The target is a BppU N-terminal domain-containing protein from Dyadobacter.

Target sequence: MPTSTTGPATGLDINVYRGDTMERFIQIKRNGVEEQLSDHQFRMQVRSASVVIIELTTDPNGGITFEQTPGGVLALVIDAAKMSTLNPGTYQFDMQQTYAVTGKVKTRFRGTCTITDDVTKPLS

Starting nanobody, numbered sequentially along the chain: EVQLVESGGGVVQPGGSLRLSCVASRINFSDHEVAWYRQTPGNQRDWLATILTEDLIIYADSVKGRFTVSRDNAKNTVYLQMNSLRPEDTALYYCRDEDLGYWGQGTLVTVSS

Co-folded model of the target and the binder:
């Protein structure tokens, strides 16, 4: 008998092998309409408990960029070298949006990031 | 029993467009996360995109800018709009309710000249 589960959201559940580049494209709308994201700053922290393991930002080379097509899209990138420094496990993250002029902060989404060791010996 | 049914697949030329539908029965999945996958013979299913809410969608690199996901909660339906189709987009396309883990049966898309 199948049962309903309320497991974590898989769309916000990023699964990546250690040593792979993590790249995700997130479209954010407001009531179904594309939002102008470039007027804001974005920051994402990946944490193990209270310890920040990775931080991505919209600062130059910070790992978050604005895509022009389609509009309202963030590109999130953690390169393979950085990914290789992480221990396997499940981490939590959220994404915060900040208005540059006012400093108002809003959490836009949250989720988990699962890092799996690279499988180099699939047969035994 | 809960069923997801994909439709809208077919044969289309390169550069063409198709819109796929995923309709749920016996559940209301309007507040569920729904994803699209595709599969070619001999390969694992590839994740393409997930709609978390009507305002929050995540795409894989391979389809970003060409595919879009939307939902119509009044029709209990999630859509995949596929534009600028290429021969390598030929696959069986599935939707999945990510909250409950149910898959549809798939709809075939063939992109050929």
């Amino acid at each position: 008998m199948p049962t309903s589960t309320t497991g974590p959201a898989t769309g916000l559940d990023i699964n990546v092998y250690r040593g792979d580049t993590m790249e995700r494209f997130i479209q954010i709308k407001r009531n179904g309409v594309e939002e102008q994201l470039s007027d804001h700053q974005f920051r994402m922290q990946v944490r193990s408990a209270s310890v920040v393991i990775i931080e991505l930002t919209t600062d130059p080379n910070g790992g978050i960029t604005f895509e022009q097509t389609p509009g309202g899209v963030l590109a999130l990138v953690i390169d393979a070298a950085k990914m290789s420094t992480l221990n396997p496990g499940t981490y939590q993250f959220d994404m915060q949006q900040t208005y540059a002029v006012t400093g108002k902060v809003k959490t836009r989404f949250r989720g988990t990031c699962t890092i799996t060791d690279d499988v180099t010996k699939p047969l035994s | 029993e809960v069923q997801l049914v994909e439709s809208g697949g077919g044969v289309v030329q390169p550069g063409g467009s198709l819109r796929l539908s995923c309709v749920a029965s016996r559940i209301n999945f309007s507040d569920h996360e729904v994803a699209w996958y595709r599969q070619t013979p001999g390969n694992q299913r590839d994740w393409l995109a997930t709609i978390l809410t009507e305002d929050l969608i995540i795409y894989a690199d391979s389809v970003k800018g060409r595919f879009t996901v939307s939902r119509d909660n009044a029709k209990n339906t999630v859509y995949l709009q596929m534009n600028s189709l290429r021969p390598e987009d030929t696959a069986l396309y599935y939707c999945r309710d990510e909250d409950l883990g149910y898959w549809g049966q798939g709809t075939l898309v063939t992109v050929s000249s």

All structures and binding effects described here are inferred by computation rather than observed in experiments.

The first candidate changes the binder's D to E at position 55, in CDR2. Set against the parent sequence, meaning the best design so far, it is predicted to bind far more weakly. D55 pairs backbone to backbone with target K29, nestles against K29, R30 and N31, and hydrogen-bonds to the backbone of N31 and G32. With E, the model finds no reliable binding arrangement. The charge is the same, so this loop probably needs aspartate's shorter reach. D55 stays.

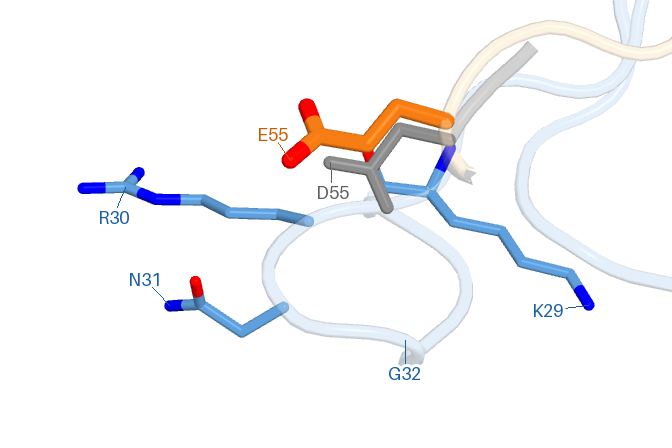
D to E at position 55 beside target K29, R30, N31 and G32, with the old side chain gray, the new one orange and the target blue. Throughout, dashed lines are the polar contacts of just the one model drawn; the discussion ignores those that don't recur across predictions.

Changing E to N at position 98 and D to N at position 99 leaves the nanobody an equally good binder, by prediction. Neither CDR3 position holds a steady contact with the target before or after, which may be why losing their negative charges matters so little. The parent sequence is kept.

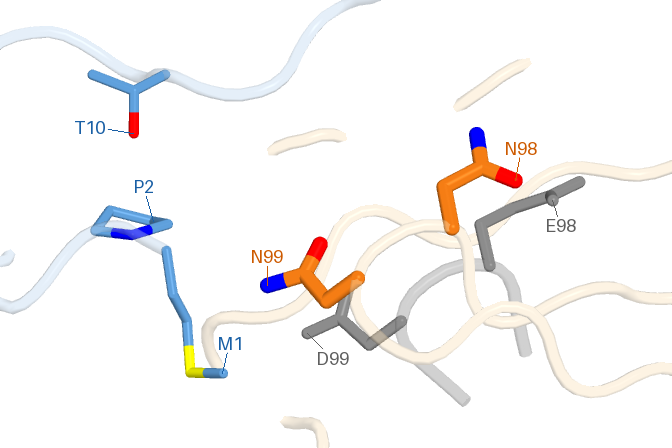
E to N at position 98 and D to N at position 99, with target M1, P2 and T10.

Modeled next are I to V at position 57 and L to M at position 100, which together appear to impair binding. I57 in CDR2 pairs its backbone with target Q27 and rests against Q27 and K29, while L100 in CDR3 has no lasting contact. The candidate has no dependable placement and is dropped. Valine may offer too little packing surface, although the two edits cannot be separated.

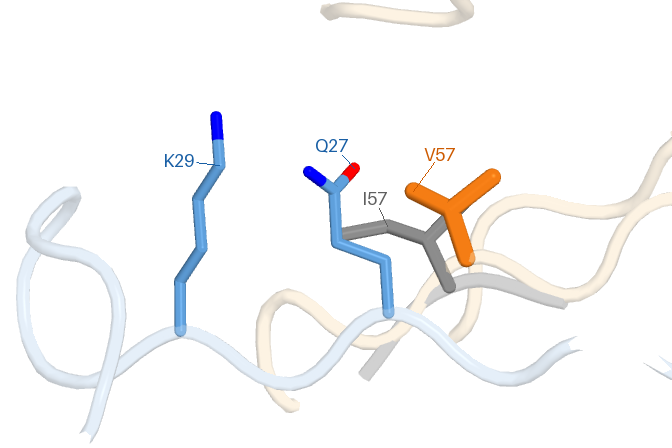
I to V at position 57, with target Q27 and K29.

Introduced together, L to W at position 56 and I to T at position 58 are a large predicted setback. In the parent sequence, these CDR2 residues make largely hydrophobic contacts: L56 with target F109, and I58 with L12, R24 and I26. Tryptophan adds bulk, while threonine is smaller and more polar than isoleucine. Either could explain why the complex becomes uncertain, and neither is kept.

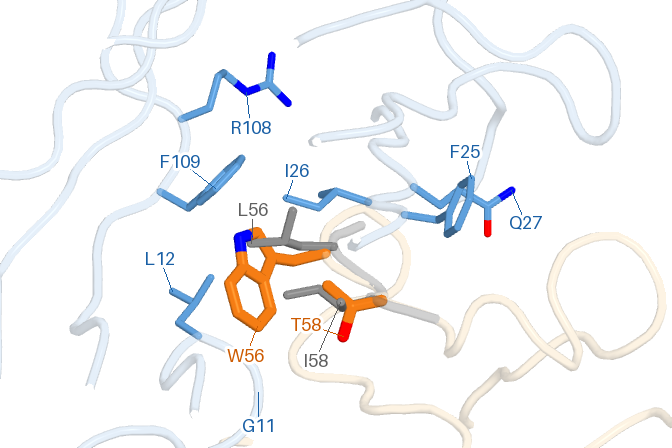
L to W at position 56 and I to T at position 58, laid onto the earlier pose with target L12, I26 and F109.

For L to D at position 56 with Y to M at position 59, predicted affinity falls sharply. L56 leans on target F109. Y59, also in CDR2, pairs its backbone with target F25 and both packs against and hydrogen-bonds to Q27. No convincing complex remains, and the candidate is discarded. A charge beside F109 is plausibly costly, but methionine may contribute too.

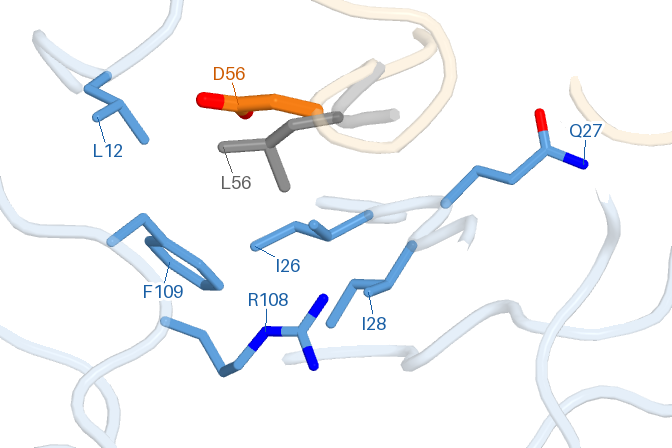
L to D at position 56, laid onto the earlier pose with target I26, I28, R108 and F109.

Pairing D to K at position 55 with I to A at position 57 seems, in the model, to hurt binding badly. Lysine is long and positive where D55 fits closely against the target's K29 to G32 loop. Alanine removes most of the side chain that lies on target Q27 and K29. Both are plausible reasons why the binder no longer settles into place, and the parent sequence stands.

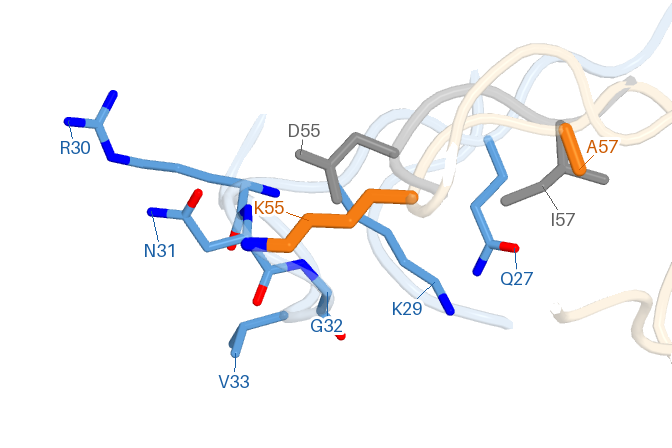
D to K at position 55 and I to A at position 57, laid onto the earlier pose with target Q27 and K29 through V33.

When E to D at position 33 is compared with the parent sequence, its predicted binding is far inferior. E33 in CDR1 touches target A9 and hydrogen-bonds to the backbone of T10 and G11. Aspartate keeps the charge but is one carbon shorter, so it may not reach that backbone. The model cannot place this candidate with confidence, and E33 is retained.

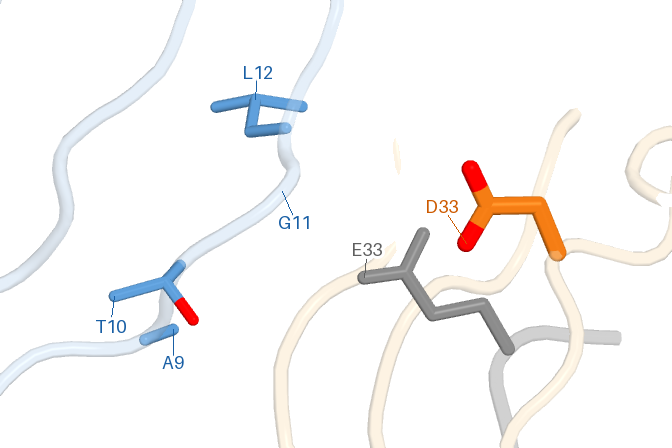
E to D at position 33, with target A9, T10, G11 and L12.

D to A at position 55, together with L to N at position 100, leaves a much weaker predicted binder with no clear docking position. Alanine has no side-chain oxygens to accept hydrogen bonds from the backbone of target N31 and G32. Since L100 makes no steady contact, position 55 is the likelier cause. Neither edit carries forward.

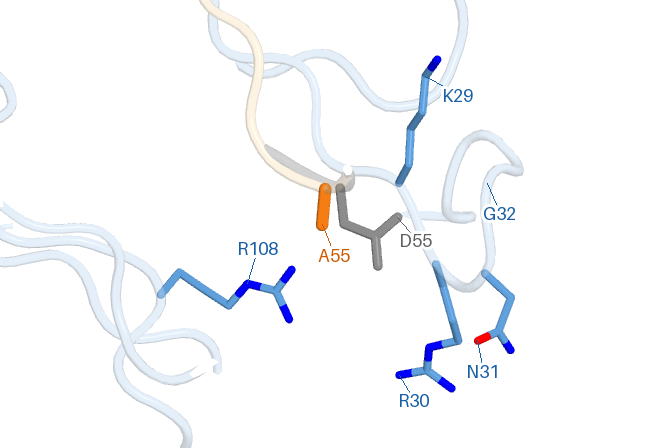
D to A at position 55, with target K29 through G32 and R108.

The model next considers D to V at position 55 alone, and it appears to impair binding severely. Valine is near aspartate in size, but it is branched and nonpolar and cannot replace those side-chain hydrogen bonds. The complex is again unresolved, suggesting that a compact residue is not enough for this target loop. D55 remains.

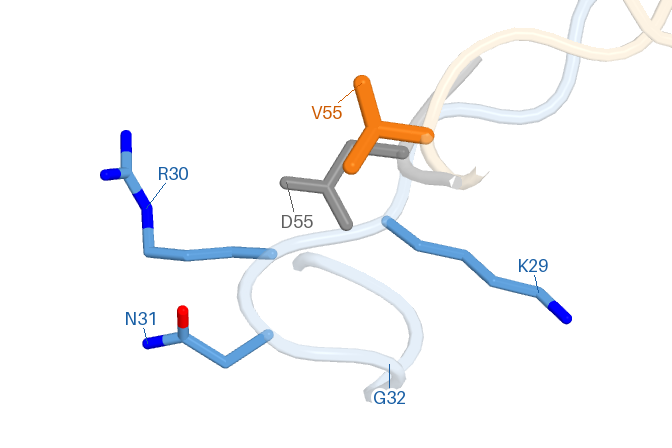
D to V at position 55, with target K29, R30, N31 and G32.

Made together, D to A at position 55 and Y to F at position 102 are a major setback for predicted binding. Y102 in CDR3 has no regular contact with the target, whereas D55 holds the K29 to G32 loop. Alanine at 55 has now lost a credible binding mode alongside different CDR3 edits, which points to the missing aspartate. The candidate is set aside.

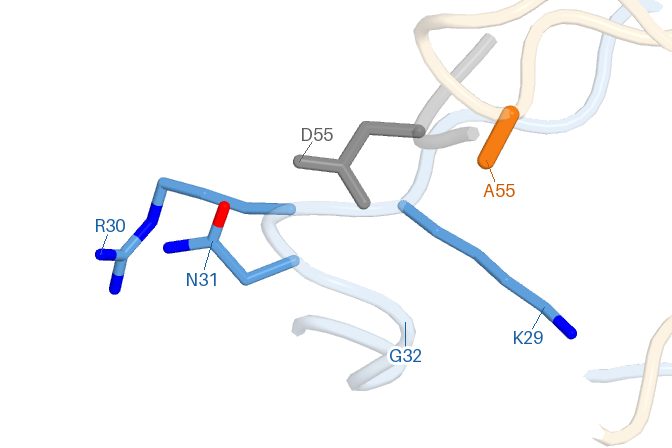
D to A at position 55, with target K29, R30, N31 and G32.

With L to Y at position 56 and Y to L at position 59, computed affinity drops steeply, and no trustworthy arrangement emerges. The swap puts a large ring where leucine meets target F109 and removes the tyrosine that engages target Q27. Crowding at 56 would be consistent with the tryptophan candidate, but neither result isolates that position. The parent sequence is unchanged.

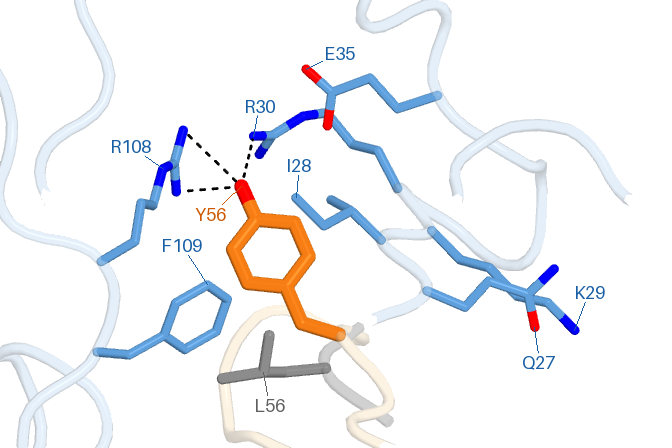
L to Y at position 56, with target Q27, I28, R108 and F109.

The combination of D to E at position 55 and L to V at position 56 seems to hurt binding in the prediction. Glutamate lengthens the side chain facing target N31 and G32, and valine shortens the one facing F109. The loss is milder than with glutamate alone, but without a well-defined complex the contacts cannot say why. Both edits are dropped.

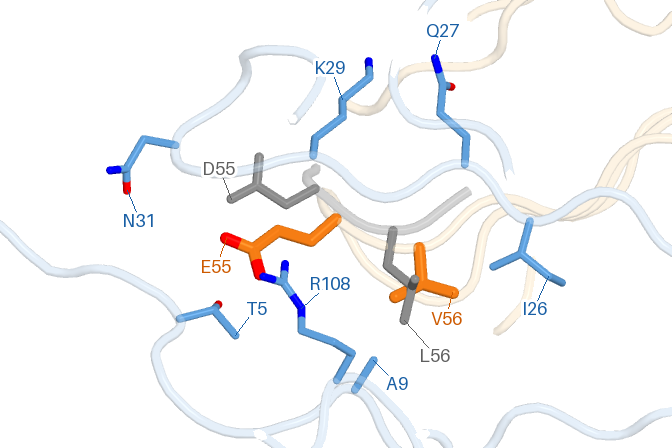
D to E at position 55 and L to V at position 56, with target A9, I26, K29, N31 and R108.

Measured against the parent sequence by computation, Y to V at position 59 gives superior binding. V59 keeps the backbone pairing with target F25 and now packs against that residue, giving up tyrosine's contacts with Q27. The binder also shifts. Its framework T68 hydrogen-bonds to target Q27 and V69 gains a backbone hydrogen bond with K29, while its W47 and I58 lose touch with target R24. Valine favors strand conformations, and its small size may let the framework approach. This candidate becomes the parent sequence.

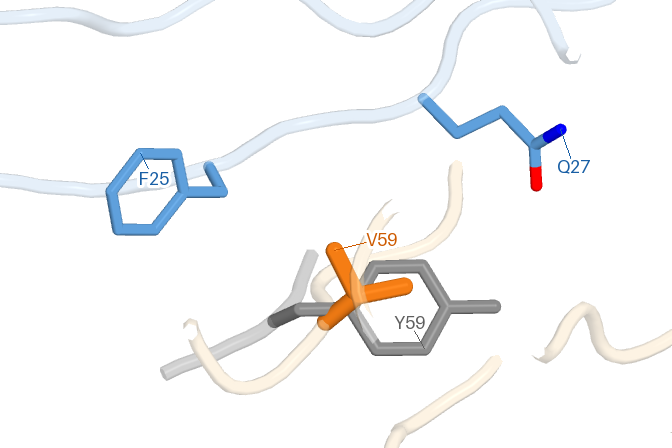
Y to V at position 59, with target F25 and Q27.

N to S at position 28 and L to I at position 56 leave the nanobody a stronger predicted binder. Position 28, in CDR1, has no steady contact either way. Where L56 meets only target F109, I56 also reaches A9 and I28. Isoleucine branches closer to the backbone and may fill this hydrophobic site better, though it is not tested alone. Both edits carry forward.

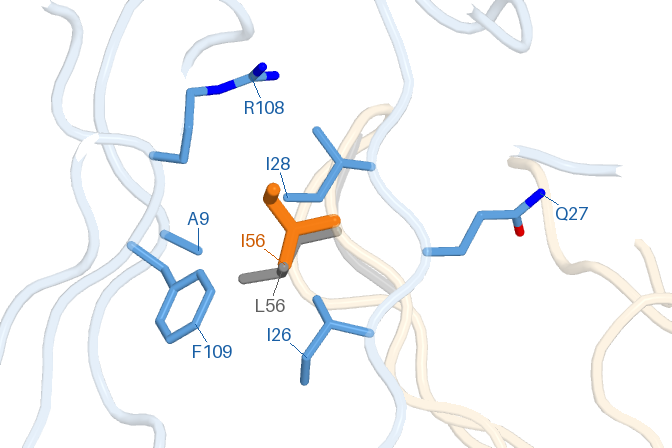
L to I at position 56, with target A9, I28 and F109.

Here the model takes I back to L at position 56 and V back to Y at position 59, and binding appears greatly impaired. L56 is left with only target F109. Y59 regains target Q27 and I58 regains R24, but the binder loses T68's hydrogen bond to Q27, E54's packing on N31 and a salt bridge that D55 now makes with R108 in the parent sequence. S28 is still present, suggesting that the earlier gains come mainly from CDR2. I56 and V59 stay.

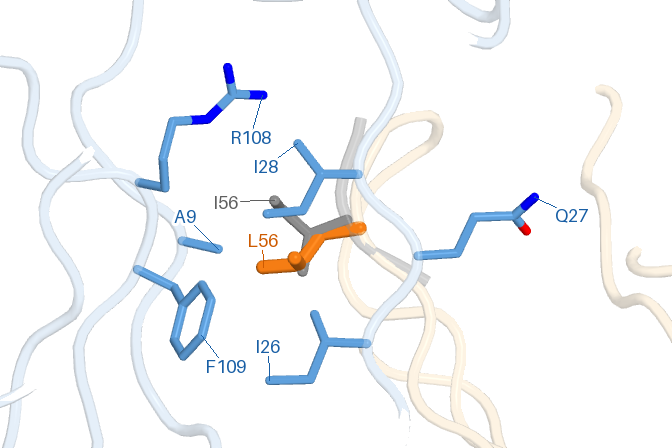
I to L at position 56, with target A9, I28 and F109.

Introduced into CDR1, S to D at position 30 and E to Q at position 33 are a predicted improvement. Position 30 forms no lasting contact before or after. By this stage E33 only grazes target T10, G11 and L12, whereas Q33 hydrogen-bonds to the backbone of G11. Glutamine keeps glutamate's reach, carries no charge and can donate as well as accept hydrogen bonds, which may suit the shifted interface. The credit cannot be split, and both edits join the parent sequence.

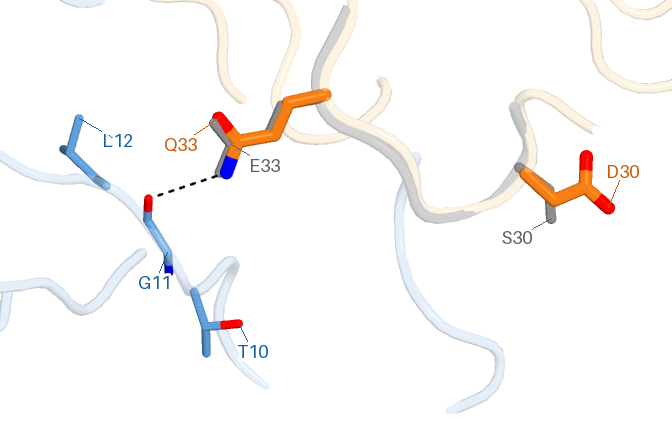
S to D at position 30 and E to Q at position 33, with target T10, G11 and L12.

For D to T at position 55 with V to W at position 59, predicted affinity is far lower, and the binder's position becomes uncertain. Threonine is polar but cannot reproduce the salt bridge to target R108. Tryptophan puts a bulky ring where valine fits against target F25. Either could be responsible, and neither is kept.

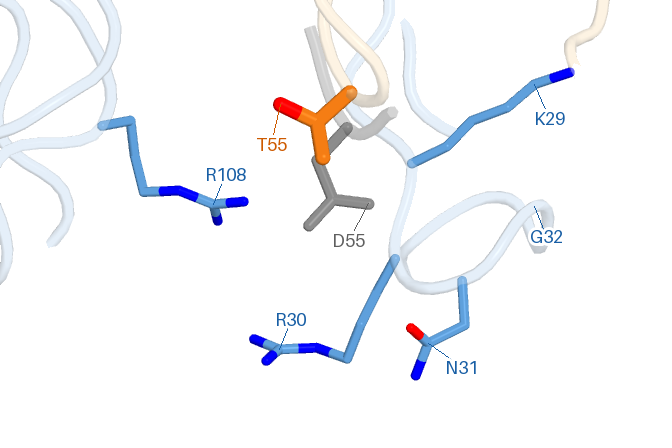
D to T at position 55, with target K29 through G32 and R108.

Changing D to T at position 31 seems not to matter for predicted binding. D31 in CDR1 merely brushes target P2 and T3, and threonine makes no consistent contact, so there is probably little to lose at this edge of the interface. The parent sequence keeps D31.

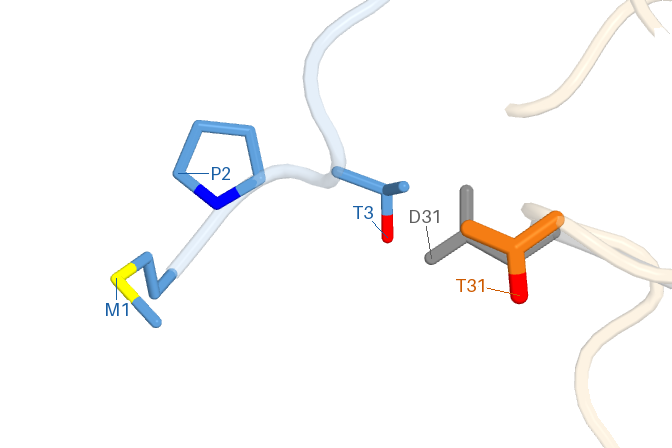
D to T at position 31, with target M1, P2 and T3.

Set against the parent sequence, T to V at position 53 with D to H at position 55 is predicted to bind far less well, with no secure placement. T53 in CDR2 rests on target A9, and valine keeps its shape while removing the hydroxyl. Histidine replaces the small anion facing target N31, G32 and R108 with a larger ring. Earlier results make position 55 the main suspect, though this pair does not prove it. Both edits are dropped.

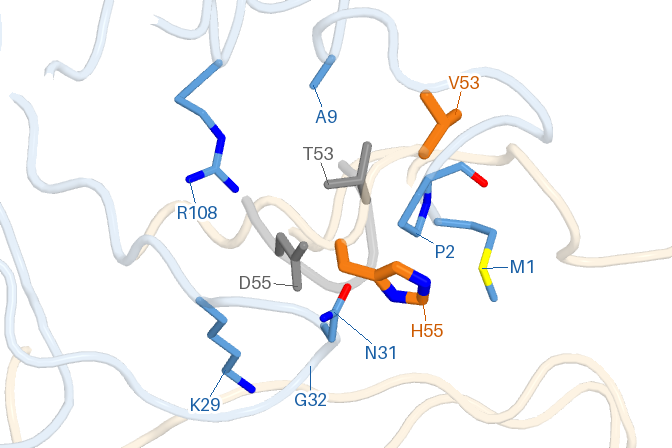
T to V at position 53 and D to H at position 55, laid onto the earlier pose with target A9, N31, G32 and R108.

The best design overall carries N to S at position 28, S to D at 30, E to Q at 33, L to I at 56 and Y to V at 59. It is predicted to bind far better than the starting nanobody, with a confidently modeled interface.

Final sequence: EVQLVESGGGVVQPGGSLRLSCVASRISFDDHQVAWYRQTPGNQRDWLATILTEDIIIVADSVKGRFTVSRDNAKNTVYLQMNSLRPEDTALYYCRDEDLGYWGQGTLVTVSS

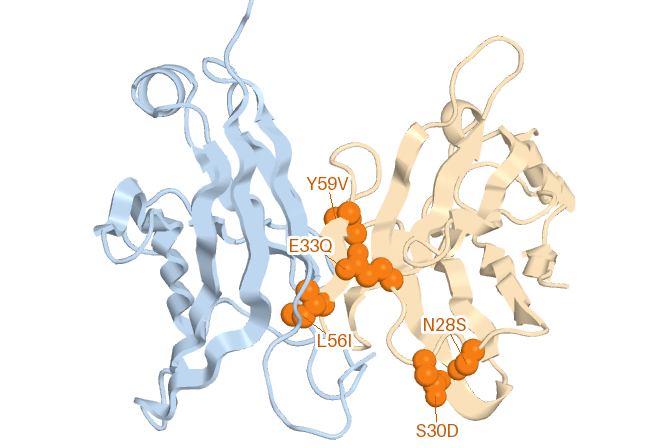
The whole final complex, with the target pale blue, the binder pale orange and the side chains that differ from the start as orange spheres.

For this target, the predictions favor a CDR2 that runs alongside it like an extra strand, with binder positions 55, 57 and 59 pairing their backbones with target K29, Q27 and F25. Position 55 calls for aspartate, whose short, charged side chain suits the backbone of N31 and G32 and the charge of R108. Every candidate that replaces it is predicted to bind more weakly.

Next to it, the models favor branched hydrophobic residues: isoleucine at 56 against target A9, I28 and F109, isoleucine at 57 over Q27 and K29, isoleucine at 58 on L12, and the smaller valine at 59 against F25. At position 33, they favor a polar side chain long enough to reach the backbone of target G11, with glutamine in the best design. The framework contributes too, through T68 and V69 and a salt bridge from binder K64 to target E67.

The predictions argue against shortening position 33 to aspartate. With less certainty, since these edits come in pairs, they also disfavor aromatic or charged residues at 56, smaller ones at 57 and 58, and tryptophan at 59. Edits at 31, 98 and 99, which have little or no contact with the target, leave predicted binding about the same.